# Editing a nanobody against a Bacteroidales UPF0102 protein

The starting design is a nanobody (VHH) that sits across a helix and neighbouring strands of its target, the UPF0102 protein SAMN06298214_1914 from Bacteroidales. All structures and binding effects described here are computed, not measured.

Target sequence: MRTDRATVGRKGEEEASSYLARLGHRILARNWRNGHLELDIITLLGNELHIVEVKSRVAPVMAEPEQNVRRDKQRRMVAAANAFLRSADRKGLPADLEIIFDVMSVVFFGTGADFEIEYYPNAFIPLYA

Starting nanobody: QVQLVESGGGLVQPGGSLRLSCVDSRSTISRAVSNWYRQAPGKERELVAALYPNGDTRYADSVKGRFTISRDNAKNTVYLQMRDLKPEDTAVYYCNLVSPRSSSDDPWGQGTQVTVSS

Structure prediction before any mutation:
Amino acid sequence: MRTDRATVGRKGEEEASSYLARLGHRILARNWRNGHLELDIITLLGNELHIVEVKSRVAPVMAEPEQNVRRDKQRRMVAAANAFLRSADRKGLPADLEIIFDVMSVVFFGTGADFEIEYYPNAFIPLYA
Amino acid sequence: QVQLVESGGGLVQPGGSLRLSCVDSRSTISRAVSNWYRQAPGKERELVAALYPNGDTRYADSVKGRFTISRDNAKNTVYLQMRDLKPEDTAVYYCNLVSPRSSSDDPWGQGTQVTVSS
Repeated sequence: MRTDRATVGRKGEEEASSYLARLGHRILARNWRNGHLELDIITLLGNELHIVEVKSRVAPVMAEPEQNVRRDKQRRMVAAANAFLRSADRKGLPADLEIIFDVMSVVFFGTGADFEIEYYPNAFIPLYA
Repeated sequence: QVQLVESGGGLVQPGGSLRLSCVDSRSTISRAVSNWYRQAPGKERELVAALYPNGDTRYADSVKGRFTISRDNAKNTVYLQMRDLKPEDTAVYYCNLVSPRSSSDDPWGQGTQVTVSS
């Protein structure tokens, strides 16, 4: 199956979101935007706010999906997380939130619905000021 | 039909210990997230412990330091070691596997009762 990048990305985010819900996460937002800032999936698990970056690929994958997030992307994710925390969407969430940055790899096989996930919770800890 | 079988529950005095077992008859645990949930009468089911494929664990705050989740892939078994049990730990305990593949097969056990006398 030849699928454009937008379709693969959308399917990957759908499967990632479903997986997180099955793990007990409450999905707060998908494709959250503030100007140029984007977050793929935002969830709540207890008092943890998870900012999840989804990497969608179609097999064959020549190397293991990289769990690292480039520094410039990390900065944008932190900026977007801060914007979320200042938004109305923050209301009703626990007062003592821990902000966790995750990576999720979704690899699709063959023509369709078959996929495999690799989930990297707490994939990076932002050290920026 | 029944893929997961919990055992090891029972009646125990406060401060006691129990080890719960969950046997996966289809041998799928090695790549799944293994979970223990519990449900007390009149309460919602809550996540007690999770064991990720990479070995990471998560615990509910109420059981941290007292409960340990583990698995033995050769025996297709997930364990919950419970120490220093308290009356509020009284519940039916369920194991659950969350597959990293298609979402259609996240099996649940039928549960095992744990009762801590007060």

Residues are numbered sequentially along each chain, not by an antibody scheme. On the target's helix, Leu23 meets the nanobody's Val33 (CDR1) and Val98 (CDR3), and Val98 also touches Tyr19 and Arg22. Target Arg22 is further held by Ser99, Ser103 and Asp106 of CDR3.

Along the target's strands, the nanobody's Pro100 makes a backbone hydrogen bond with Ile117, Arg101 lies against Glu116, and Tyr52 (CDR2) rests on Tyr119. Salt bridges join nanobody Arg31 to target Glu116 and nanobody Arg58 to target Glu48.

Each variant edits the nanobody and is compared with the working design, the best one so far.

## 1. Val98→Tyr

Does Val98→Tyr favour binding or disfavour it?

Result: It strongly disfavours predicted binding. In CDR3, valine nestles against the target's Tyr19, Arg22 and Leu23, whereas the tyrosine variant yields no reliable pose. The large ring probably cannot fit so close to the helix. Val98 stays.

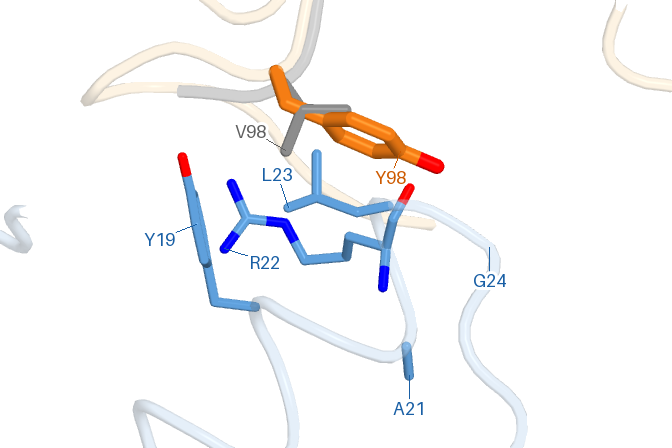
Val98→Tyr laid onto the earlier pose, with the old side chain gray, the new one orange, and target residues including Tyr19, Arg22 and Leu23 blue. Throughout, dashed lines are the polar contacts of just the one model drawn; the text goes by what most predictions agree on, which may be fewer bonds.

## 2. Arg58→Thr

What happens to binding in the Arg58→Thr variant?

Result: It is predicted to fall sharply. This CDR2 arginine forms the salt bridge to target Glu48, and with threonine the nanobody cannot be placed with confidence. Threonine is neutral and much shorter, so it may leave that part of the target out of reach. The edit is dropped.

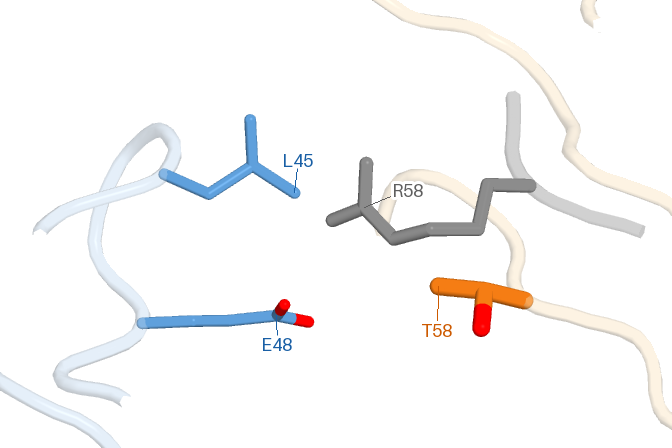
Arg58→Thr, shown with target Leu45 and Glu48.

## 3. Arg58→Asn

If Arg58→Asn went into the binder, would the complex with the target be more or less stable?

Result: Much less stable, by prediction. Asparagine can donate hydrogen bonds to a carboxylate, but no dependable pose emerges to show it replacing arginine at target Glu48. Polarity on a short side chain appears insufficient, and arginine stays.

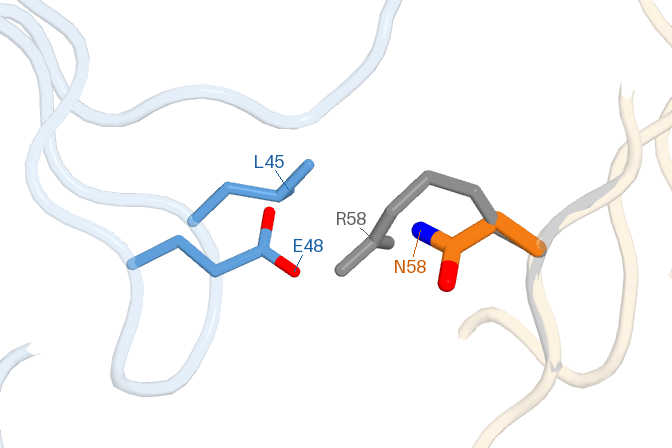
Arg58→Asn laid onto the earlier pose, near target Leu45 and Glu48.

## 4. Arg101→Glu

Is the Arg101→Glu variant better, worse or a tie?

Result: Far worse in the model. Arg101 in CDR3 lies against target Glu116, and reversing its charge leaves the binding mode uncertain. Repulsion is a plausible cause, since the target carries Asp114, Glu116 and Glu118 along this stretch. The edit is not kept.

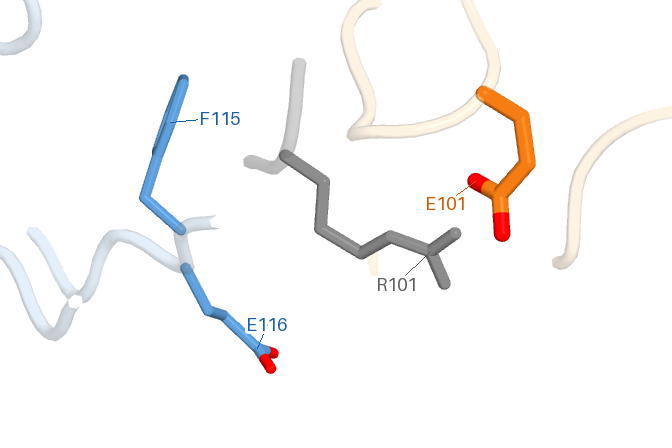
Arg101→Glu laid onto the earlier pose, beside target Phe115 and Glu116.

## 5. Arg58→Leu

Does Arg58→Leu favour binding or disfavour it?

Result: It heavily disfavours modelled binding. A hydrophobic residue might seem suited to the nearby target Leu45, but leucine gives up the salt bridge to Glu48 and produces no convincing pose. Like threonine and asparagine, it may lack the reach this position needs. The starting design remains the working design.

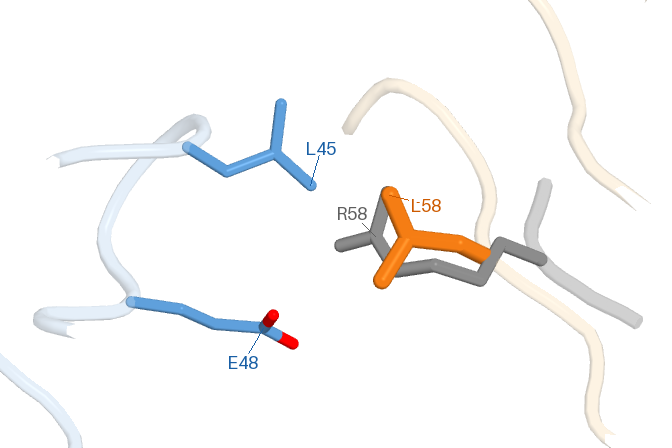
Arg58→Leu, shown with target Leu45 and Glu48.

## 6. Asn54→His

What happens to binding in the Asn54→His variant?

Result: It is predicted to go up. Asn54 in CDR2 has no lasting contact with the target, while histidine settles against Tyr120. Its flat ring probably adds useful contact surface at a position that was contributing little. His54 joins the working design.

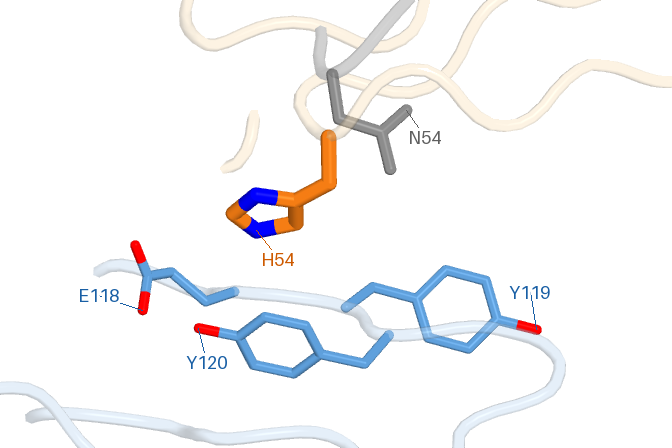
Asn54→His, shown with target Glu118, Tyr119 and Tyr120.

## 7. Tyr52→Trp

With Tyr52→Trp in the binder, would the complex be more or less stable?

Result: Far less stable, as computed. In the working design, this CDR2 tyrosine covers target Tyr119 and Pro121. Tryptophan keeps only Tyr119, and the nanobody's His54 loses its hold on Tyr120. Nanobody Pro100 gains contact with target Tyr19, which does not make up the loss. The bulkier ring may push CDR2 out of position, and Tyr52 stays.

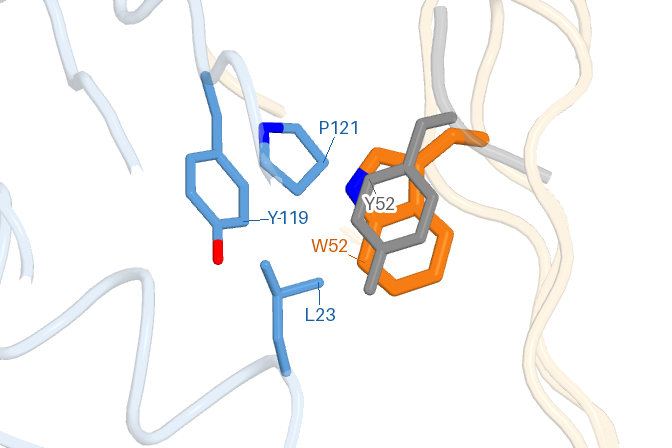
Tyr52→Trp, shown with target Leu23, Tyr119 and Pro121.

## 8. Arg31→Lys and Asp56→Glu

Is the variant with Arg31→Lys and Asp56→Glu better, worse or a tie?

Result: A predicted tie. In CDR1, Arg31 only grazes target Glu116 in the current model, and lysine forms a salt bridge with it. In CDR2, the longer Glu56 turns a glancing contact with target Pro121 into a fuller one. Both edits preserve charge, but the contacts do not explain why closer approach brings no gain. Neither is carried forward.

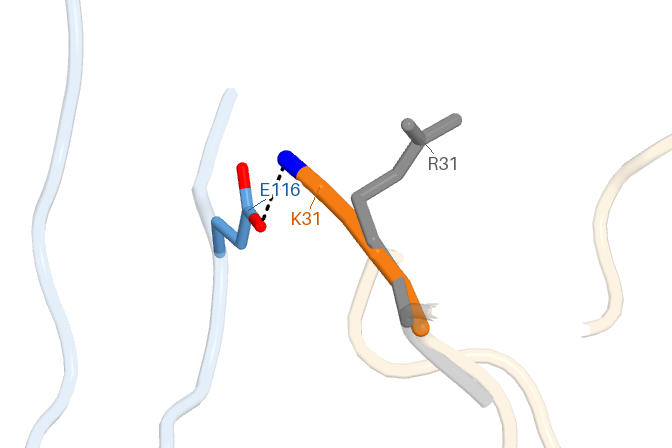
The Arg31→Lys edit, shown with target Glu116.

## 9. Arg101→Pro

Does Arg101→Pro favour binding or disfavour it?

Result: The prediction is that it disfavours it. Arg101 here only brushes target Phe115 and Glu116. Proline makes fuller contact with Tyr19, Phe115 and Ile117, and nanobody Asp61 gains a hydrogen bond to target Asn47. However, the backbone bond between nanobody Pro100 and target Ile117 disappears. Consecutive prolines may distort CDR3, and a positive charge is lost as well. The edit is set aside.

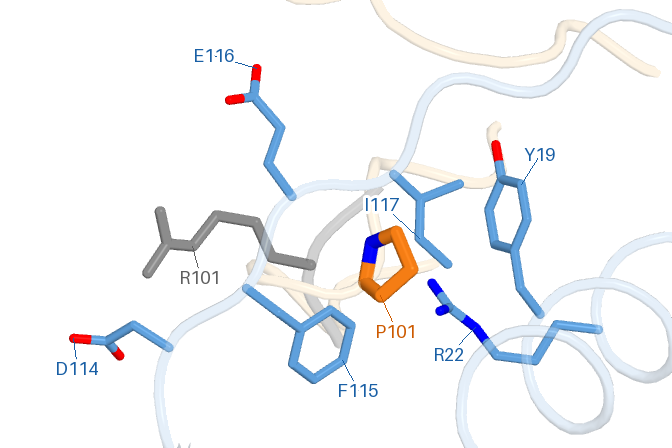
Arg101→Pro among target residues including Tyr19, Phe115, Glu116 and Ile117.

## 10. Val33→Gly

What happens to binding in the Val33→Gly variant?

Result: It is expected to drop steeply. Val33 in CDR1 presses on target Leu23, which glycine scarcely reaches. The interface adjusts: nanobody Tyr52 meets Leu23, and the framework residues Asn35 and Tyr37 hydrogen-bond to the backbone of target Arg22. These additions apparently cannot replace a snug hydrophobic contact, so Val33 is retained.

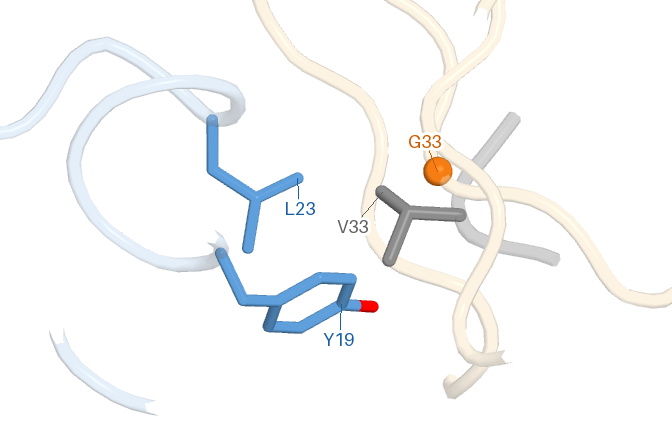
Val33→Gly, shown with target Tyr19 and Leu23.

## 11. Asp56→Tyr

If Asp56→Tyr went into the binder, would the complex be more or less stable?

Result: More stable, according to the model. Aspartate makes only marginal contact with target Pro121, whereas tyrosine lies against both Pro121 and Asn122. Aromatic rings pair well with proline, which probably helps CDR2 cover this target loop. The working design now carries His54 and Tyr56.

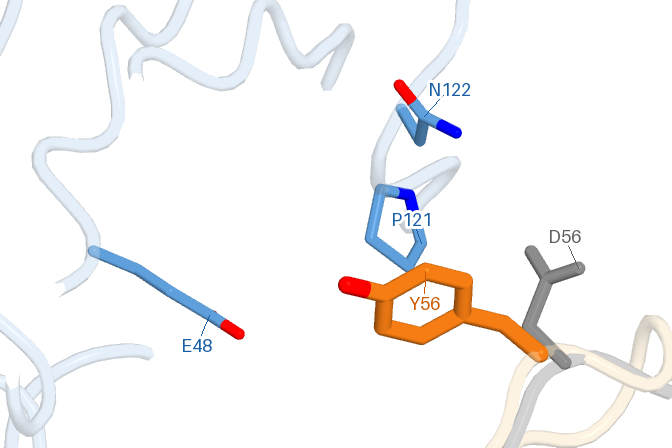
Asp56→Tyr, shown with target Glu48, Pro121 and Asn122.

## 12. Pro100→Val and Arg101→Asn

Is the variant with Pro100→Val and Arg101→Asn better, worse or a tie?

Result: Worse, by prediction. In CDR3, Val100 preserves proline's backbone bond and packing with target Ile117 and adds Tyr19. Arg101 has a salt bridge to target Glu116 in this working design, but asparagine merely skims Phe115 and Glu116. Nanobody Ser102 gains a hydrogen bond to target Asp114. The lost charge pair may be the cost, though this variant alone cannot separate the edits. Both are dropped.

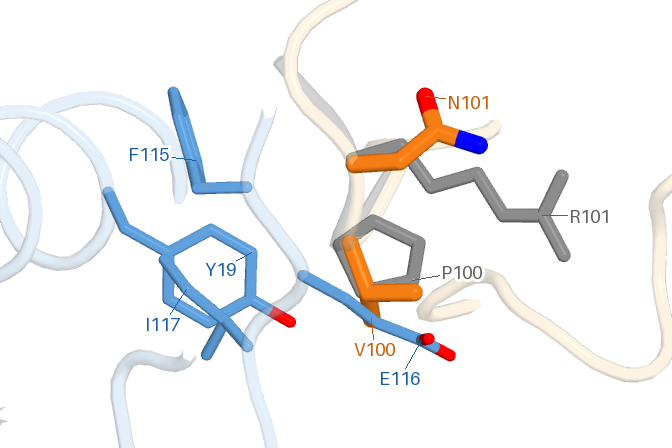
Pro100→Val and Arg101→Asn, shown with target Tyr19, Phe115, Glu116 and Ile117.

## 13. Pro100→Val

Does Pro100→Val alone favour binding or disfavour it?

Result: Neither, the model suggests. Valine keeps the backbone bond to target Ile117 and touches both Ile117 and Glu116. A main-chain bond can survive a change of side chain, which may explain the tolerance. This points to Arg101→Asn as the likely source of the previous variant's loss. Pro100 stays in the working design.

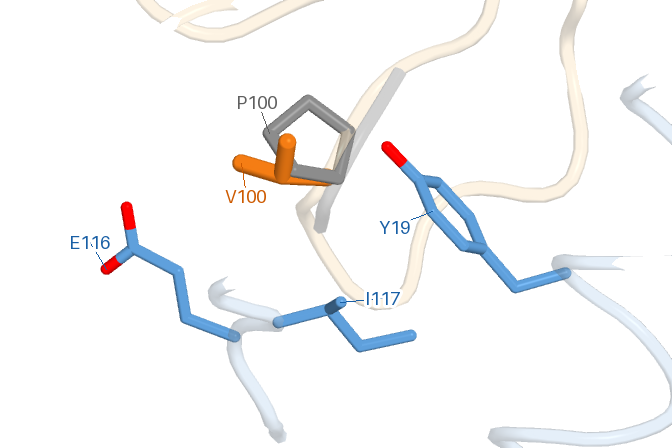
Pro100→Val, shown with target Tyr19, Glu116 and Ile117.

## 14. Arg101→Lys

What happens to binding in the Arg101→Lys variant?

Result: It likely stays put in the prediction. Lysine still lies against target Glu116, though without arginine's salt bridge. Since glutamate, proline and probably asparagine all fare worse, a long, positive side chain near this acidic stretch seems to matter more than that particular bridge. The working design is unchanged.

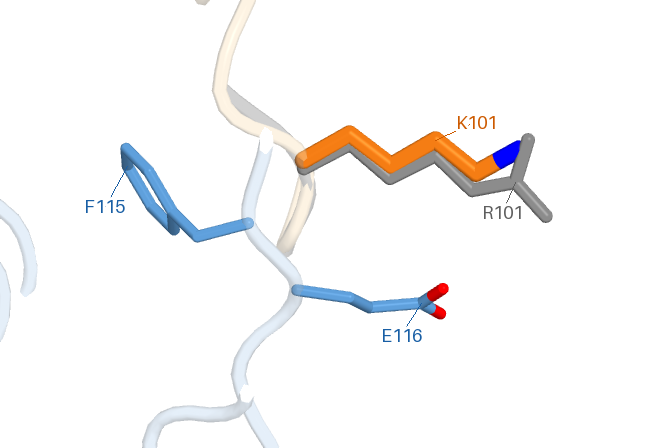
Arg101→Lys, shown with target Phe115 and Glu116.

## 15. Asp106→Thr

With Asp106→Thr in the binder, would the complex be more or less stable?

Result: Less stable, as modelled. Asp106 in CDR3 forms a salt bridge with target Arg22, while threonine finds no consistent partner. Nanobody Ser102 also loses its contacts with target Asp114 and Phe115, including a backbone bond to Phe115. The charge pair may therefore help position the wider loop. Asp106 is kept.

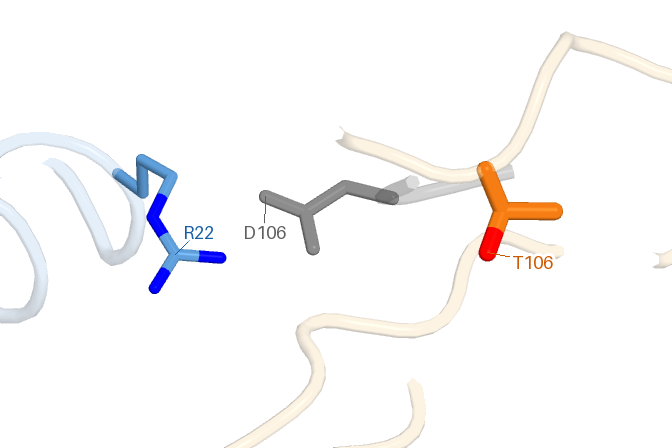
Asp106→Thr, shown with target Arg22.

## 16. Arg58→Tyr and Pro100→Gly

Is the variant with Arg58→Tyr and Pro100→Gly better, worse or a tie?

Result: Better, by prediction. In CDR2, Tyr58 gives up the salt bridge to target Glu48 but lies against both Leu45 and Glu48, and nanobody Tyr56 now hydrogen-bonds to Glu48. In CDR3, Gly100 keeps the backbone bond to target Ile117 without proline's packing, while Arg101 loses its contacts with Glu116.

Position 58 therefore need not be positive in this setting. Tyrosine may supply the reach that threonine, asparagine and leucine lack, and glycine may let CDR3 relax. Neither edit is tested alone, so the gain belongs to the pair, and both enter the working design.

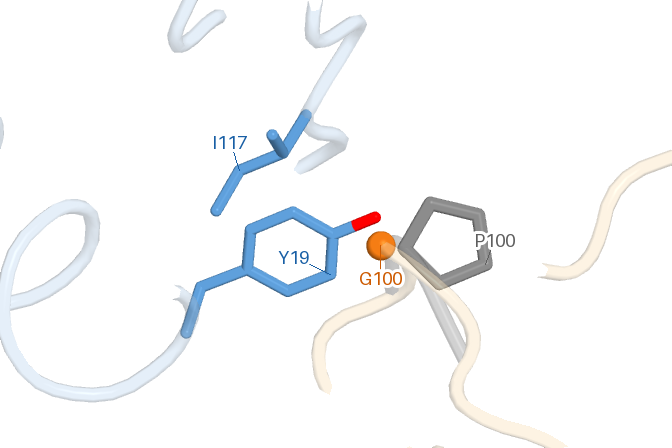
The Pro100→Gly edit, shown with target Tyr19 and Ile117.

## 17. Ser99→Asp

Does Ser99→Asp favour binding or disfavour it?

Result: Neither, as far as the prediction shows. This CDR3 position hydrogen-bonds to target Arg22 through its backbone, which aspartate does just as serine does, so the side chain may matter little. At target Glu116, nanobody Arg101 regains contact while Arg31 loses its salt bridge. The edit is not adopted.

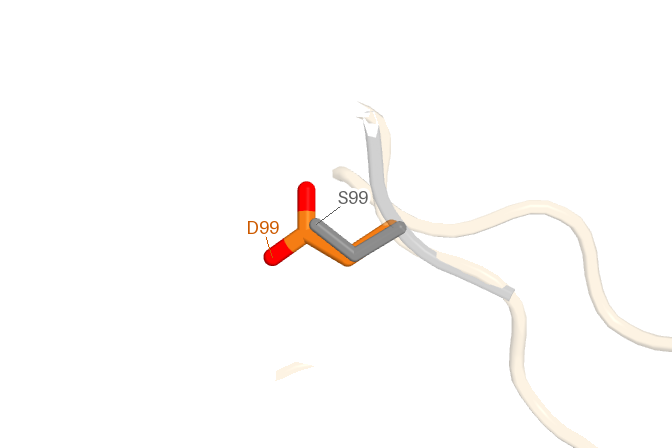
Ser99→Asp, with no target residue close enough to be drawn.

## The final design

The best design is variant 16, which carries Asn54→His, Asp56→Tyr, Arg58→Tyr and Pro100→Gly. Its predicted binding is far better than the starting design's, and its interface is modelled with confidence.

Final nanobody: QVQLVESGGGLVQPGGSLRLSCVDSRSTISRAVSNWYRQAPGKERELVAALYPHGYTYYADSVKGRFTISRDNAKNTVYLQMRDLKPEDTAVYYCNLVSGRSSSDDPWGQGTQVTVSS

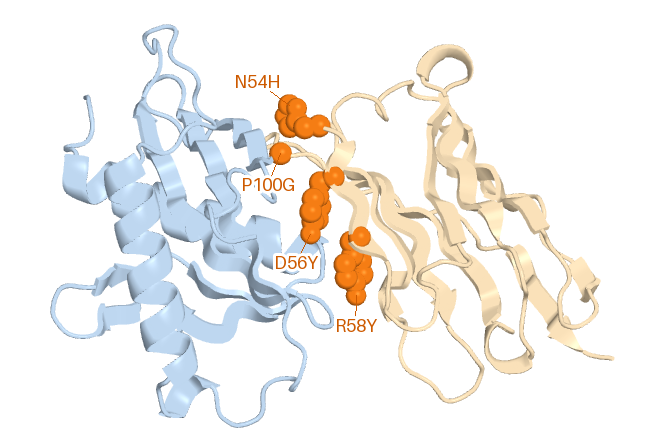
The whole final complex, with the target pale blue, the nanobody pale orange, and side chains that differ from the start as orange spheres.

## What this target wants from a binder

At the target's helix, the predictions favour compact hydrophobic side chains: Val33 on Leu23, and Val98 on Tyr19, Arg22 and Leu23. Target Arg22 is best served by an acidic partner, Asp106, supported by hydrogen bonds from Ser104 and the backbone of Ser99.

In CDR2, they favour rings. Tyr52 covers target Tyr119 and Pro121, and His54 rests on Tyr120 while hydrogen-bonding to Glu118. Tyr56 spans target His50, Pro121 and Asn122 and bonds to Glu48. Tyr58, favoured together with Gly100, lies over target Leu45 and Glu48.

Along the target's acidic strand, they favour backbone pairing, from Gly100 to Ile117 and from Ser102 to Phe115, with positive charge nearby. Arg31 bridges target Glu116 and Glu118. Arginine or lysine is preferred at 101, although Arg101 has no steady contact in the final model.

The predictions argue against glycine at 33, tryptophan at 52, shorter side chains at 58, tyrosine at 98, glutamate or proline at 101, and losing the acid at 106. New contacts are a poor trade when established ones are disturbed.